Substitutions in a nanobody against mouse group 10 secretory phospholipase A2

The target was mouse group 10 secretory phospholipase A2: GLLELAGTLDCVGPRSPMAYMNYGCYCGLGGHGEPRDAIDWCCYHHDCCYSRAQDAGCSPKLDRYPWKCMDHHILCGPAENKCQELLCRCDEELAYCLAGTEYHLKYLFFPSILCEKDSPKCN

The starting nanobody, numbered sequentially like the target, was: QVQLVESGGGLVQAGGSLRLSCAASGFRVSYNLSAWYRQAPGKQRELVAAIDDKGTPPYADFVKGRFTISRGNAKNTVYLQMNSLSVEDTAVYYCATLVKIIEMLARVYWGQGTQVTVSS

Here is the predicted structure of the unmutated complex.
Amino acid sequence: GLLELAGTLDCVGPRSPMAYMNYGCYCGLGGHGEPRDAIDWCCYHHDCCYSRAQDAGCSPKLDRYPWKCMDHHILCGPAENKCQELLCRCDEELAYCLAGTEYHLKYLFFPSILCEKDSPKCN
Amino acid sequence: QVQLVESGGGLVQAGGSLRLSCAASGFRVSYNLSAWYRQAPGKQRELVAAIDDKGTPPYADFVKGRFTISRGNAKNTVYLQMNSLSVEDTAVYYCATLVKIIEMLARVYWGQGTQVTVSS
Repeated sequence: GLLELAGTLDCVGPRSPMAYMNYGCYCGLGGHGEPRDAIDWCCYHHDCCYSRAQDAGCSPKLDRYPWKCMDHHILCGPAENKCQELLCRCDEELAYCLAGTEYHLKYLFFPSILCEKDSPKCN
Repeated sequence: QVQLVESGGGLVQAGGSLRLSCAASGFRVSYNLSAWYRQAPGKQRELVAAIDDKGTPPYADFVKGRFTISRGNAKNTVYLQMNSLSVEDTAVYYCATLVKIIEMLARVYWGQGTQVTVSS
């Protein structure tokens, strides 16, 4: 769920999860268009991961999953079902993706009207 | 009811200083991300500076070194200290805050703006 998403992002850092709640075309509420930068691509792929989990019957925003923060690393599990494993993997991949990026202030509060109608296809 | 009220704008000579204030109500500035934007006539609104819940302030390239964003948690207010002002800094300055509703869900709120006019 969203609680675990916030926690996993905070675990890996170095930025506050707030930095990603309204960024580019994909970070925050779902989106459309060409991702603006590396951070936006991370968020795009995470949206795709959540979409796959939803197709598998999971509720990414609501489903809880077990995890621990160990020295800035995410340890998923032990999972009791497939959704717990899928959702922790989605959030883990996002956290590590974002950690390797440069933050571009010009994409903070980026207007959705500047985001193209069409999106790249998920994997 | 979330409100953001800017103040501290006005007329100032080039080379002078102003301190803008953004008084917040309905949420705590210490827990949220706040930013200052500006818009000159006929130009697009542009980011000046931001400050997040961890207090790390990024600045736009054109203002770094002259302006300082800060917050006063006791007064629930975000500030922009502007030094070494030039005519190019003339604009309406807007405060914006990304207010967390629940974990990972937030909404952007804007103030009404305050005019800064720098005379040569």

Every structure and effect on binding described here was a computed prediction, presumably a reasonable guess, and none was measured.

1. The first design carried M104V in CDR3, where the methionine lay against target L2, L5, A6, P17 and M21. The complex was predicted to be far looser than with the starting nanobody, which remained the running best. The valine could not be placed reliably. Its short, branched side chain probably failed to fill a hydrophobic pocket that methionine could reach into.

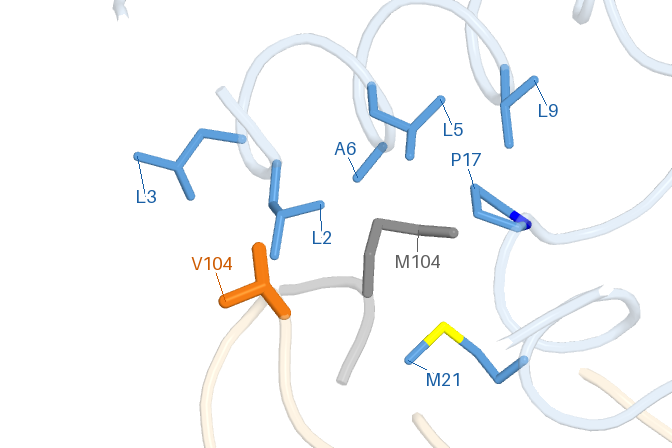
M104V is shown among target L2, L5, A6, P17 and M21, with the old side chain gray, the new one orange and the target's residues blue. In every panel, a dashed line is a polar contact in that particular model; only those that persist from model to model count as bonds in the text.

2. N32D changed a CDR1 asparagine that only grazed target M18. It seemed to leave predicted affinity lower and was dropped. No dependable bound structure emerged, and so slight an original contact did not explain the loss.

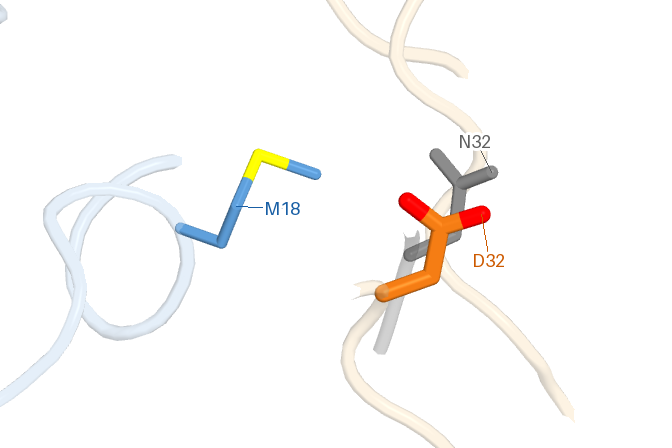
N32D is shown beside target M18.

3. E103I replaced a CDR3 glutamate that rested on target L3 and A6. Predicted affinity for the target worsened, so the glutamate stayed. The isoleucine's placement was uncertain. Although the neighbors were nonpolar, a side chain branching so near the backbone may have suited the loop's shape poorly.

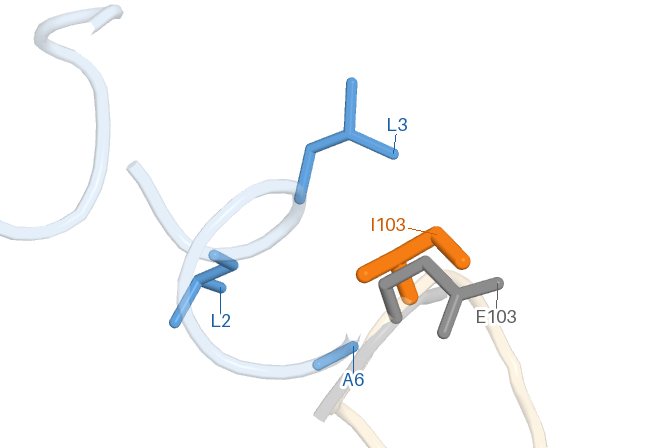
E103I is shown with target L2, L3 and A6.

4. P58Q altered a CDR2 proline that touched target L105. Introducing it was predicted to raise binding greatly, and this design became the running best. The glutamine kept that contact and added target Y103, while binder D53 gained a contact with target M18. Longer reach probably helped, and removing the proline may also have let CDR2 settle more closely.

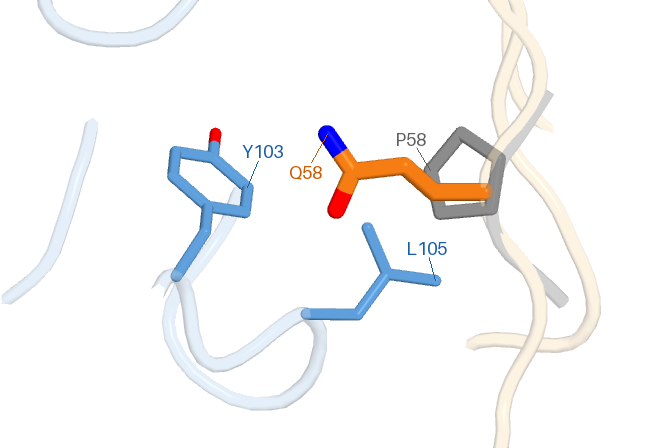
P58Q is shown with target Y103 and L105.

5. D53E lengthened a CDR2 aspartate that hydrogen-bonded to target S16 and leaned on target M18. The modelled complex was much looser than with the running best, and the substitution was discarded. Glutamate kept both contacts, but binder K54 lost target S16, while binder V108 picked up target N22. With the charge unchanged, the extra methylene plausibly crowded a closely fitted spot.

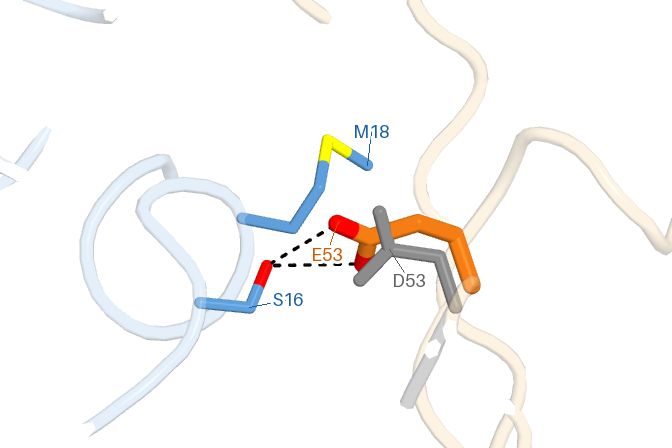
D53E is shown with target S16 and M18.

6. A50V enlarged a CDR2 alanine at the fringe of target L105 and L108. It appeared to leave predicted affinity about where it was, so alanine was retained. The valine made fuller contact with target L108, but binder Q58 lost target Y103, and the two changes may have cancelled.

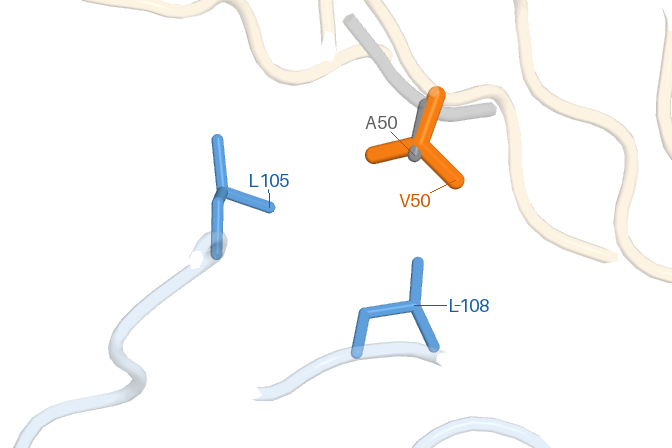
A50V is shown with target L105 and L108.

7. L105I changed the binder's own L105, in CDR3, which sat against target L2 and L29. Computed affinity improved, and the substitution joined P58Q in the running best. Isoleucine touched the same two leucines, so the contacts alone did not explain the gain, though its shape may have fitted them more snugly.

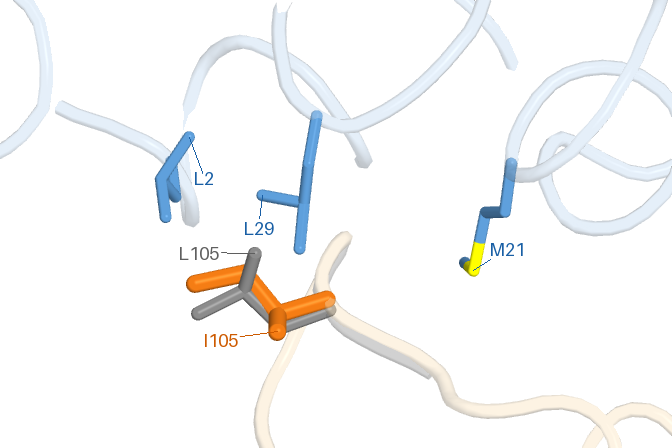
Binder L105I is shown with target L2, M21 and L29.

8. This design combined K54R in CDR2 with E103P and A106G in CDR3. The lysine had formed a salt bridge with target D10 and touched S16, the glutamate had met target L3 and A6, and the alanine had met target M21. Together the substitutions were expected to raise binding, and all three entered the running best. Arginine preserved the lysine's contacts, proline lay on target L2 and L3, and glycine scarcely reached target M21. Binder M104 traded target L2 for L9, and binder L98 lost target N22. Proline and glycine may have reshaped CDR3 against the target's first helix, but no single substitution could be credited.

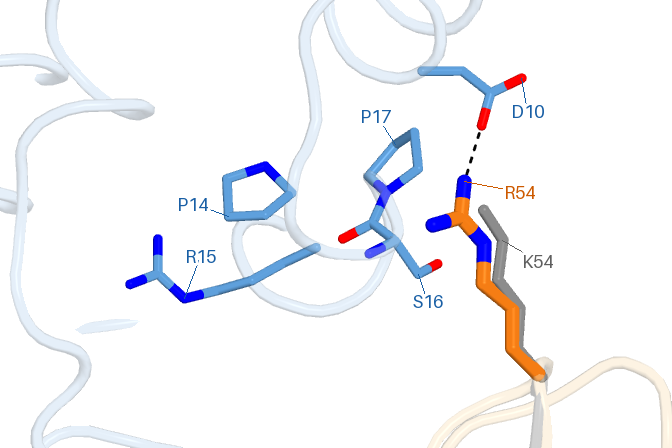
K54R is shown with target D10, P14, R15, S16 and P17.

9. D53N removed the charge from the aspartate that contacted target S16 and M18. The complex was predicted to be about as tight as with the running best, which stayed unchanged. Asparagine kept both the hydrogen bond and the packing, suggesting that size and hydrogen bonding mattered more here than charge.

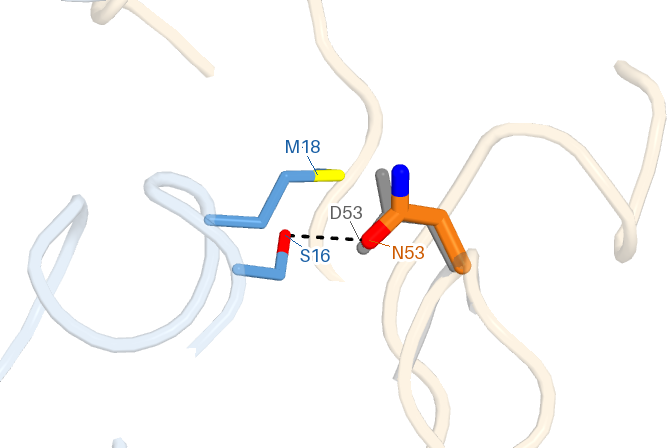
D53N is shown with target S16 and M18.

10. L33E, R54T and T97I came together, one in each CDR. The leucine had nestled against target M18, L108 and F109, the arginine had paired with target D10 and touched S16, and the threonine had only brushed target F109. The combination seemed to leave predicted affinity far lower and was not kept. None of the new residues could be located with confidence. Burying a charge at 33 was a plausible cause, as was giving up the salt bridge at 54, but the three effects could not be separated.

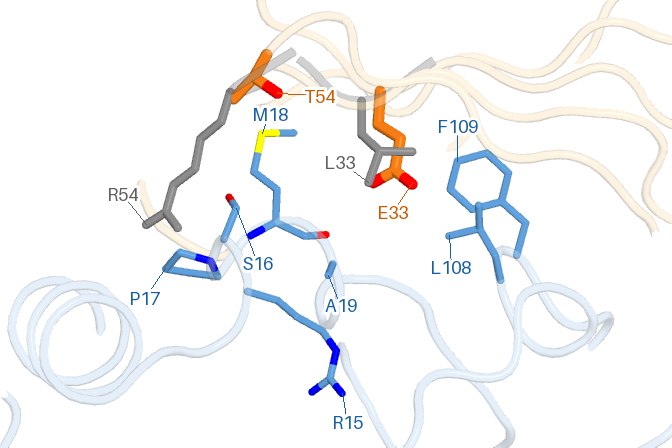
L33E and R54T are shown with target S16, M18, L108 and F109.

11. I105M replaced the binder isoleucine lying on target L2 and L29. Modelled affinity was essentially maintained, and the running best kept isoleucine. Methionine held target L2 but not L29, so hydrophobic contact with L2 may have supplied most of this position's contribution.

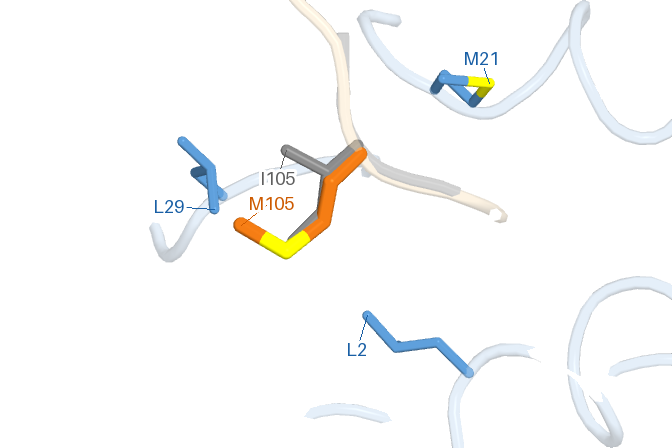
I105M is shown with target L2, M21 and L29.

12. P103G removed the CDR3 proline ring that rested against target L2 and L3. Introducing it was predicted to lower binding, so proline stayed. Glycine made only glancing contacts with target L2, L3, A6 and M21. The loop had probably lost both packing surface and useful stiffness.

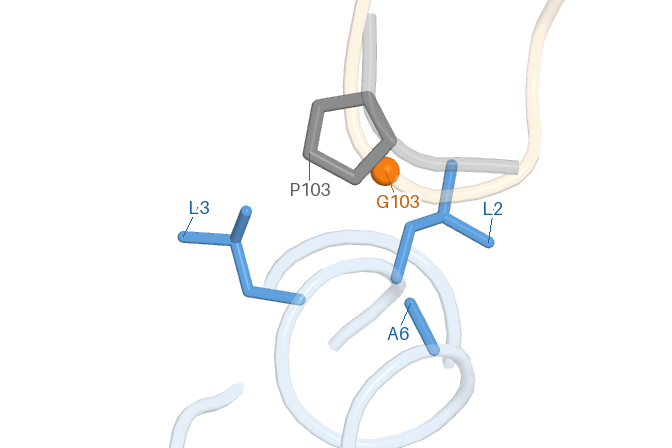
P103G is shown with target L2, L3 and A6.

13. D53F put an aromatic ring where aspartate had hydrogen-bonded to target S16 and touched M18. The computed complex was far looser than with the running best, and the design was set aside. Phenylalanine touched target S16 without the hydrogen bond and left M18. Binder R54 also lost its salt bridge to target D10, binder L33 lost target M18, and binder L47 lost target L108. As with glutamate, a larger side chain apparently displaced its neighbors.

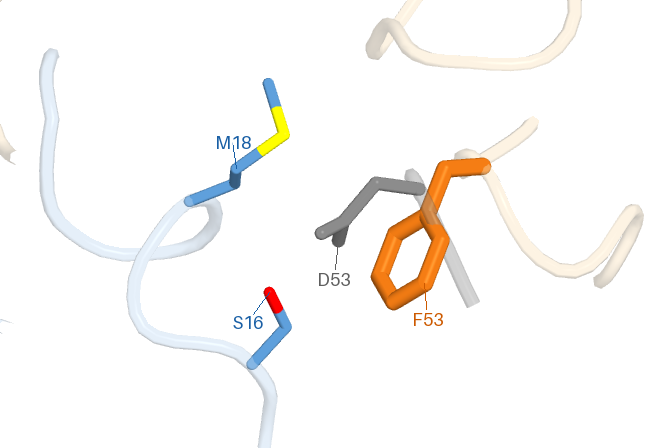
D53F is shown with target S16 and M18.

14. This design carried R28I in CDR1 with D53N and R54Y in CDR2. R28 had no consistent partner on the target, D53 met target S16 and M18, and R54 bridged to target D10 and touched S16. The three appeared to leave predicted affinity roughly where it was, and none was carried forward. I28 likewise found no steady partner, N53 kept the aspartate's contacts, and Y54 hydrogen-bonded to target D10 while still touching S16. A hydrogen bond could perhaps stand in for the salt bridge, at least in this combination.

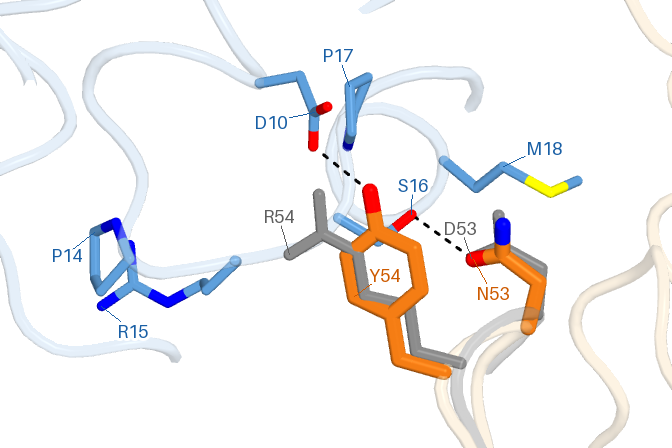
R54Y and D53N are shown with target D10, S16 and M18.

15. L33M exchanged the CDR1 leucine that contacted target M18, L108 and F109. Predicted affinity held about level, and leucine was retained. Methionine kept target M18 and L108 and swapped F109 for A19, suggesting that this patch accepted either hydrophobic shape.

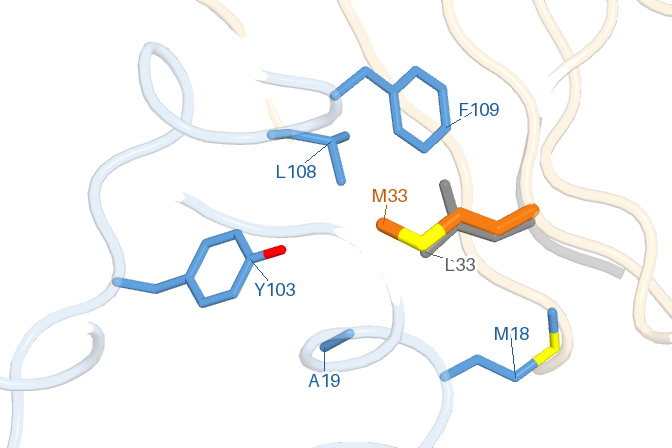
L33M is shown with target M18, A19, L108 and F109.

The best design overall was design 8, which was predicted to bind far more tightly than the start. It carried K54R, P58Q, E103P, L105I and A106G: QVQLVESGGGLVQAGGSLRLSCAASGFRVSYNLSAWYRQAPGKQRELVAAIDDRGTPQYADFVKGRFTISRGNAKNTVYLQMNSLSVEDTAVYYCATLVKIIPMIGRVYWGQGTQVTVSS

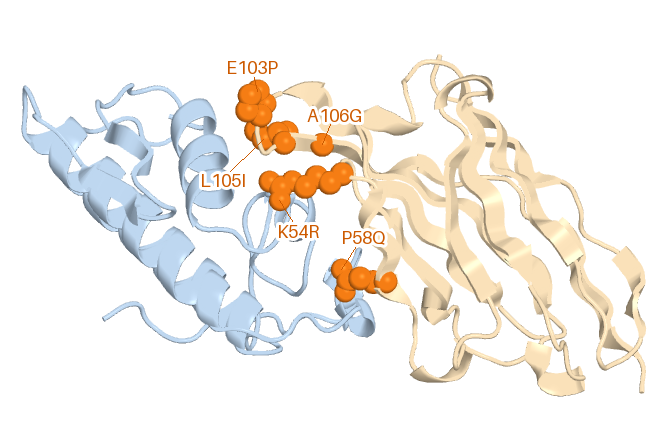
The whole final complex is shown with the target pale blue, the binder pale orange and the side chains that differ from the start as orange spheres.

The predictions favored a binder that covered two hydrophobic areas of this target. Around the target's first helix and M21, they preferred a long methionine at binder 104, proline over glycine at 103, and isoleucine or methionine at 105. Around target M18, L108 and F109, leucine or methionine served at binder 33. Binder Y37, L47, A96, L98, K100 and V108 also lined that area, with Y37 hydrogen-bonding to the backbone of target L108, though none of these was varied.

In CDR2, the predictions favored polar side chains of suitable length: a compact aspartate or asparagine at 53 for target S16, a long hydrogen-bond donor such as arginine at 54 for target D10, and glutamine at 58 to span target Y103 and L105. They argued most strongly against enlarging binder 53, shortening 104 to valine or keeping proline at 58. They also disfavored aspartate at 32, isoleucine at 103 and, less certainly, a charge at 33.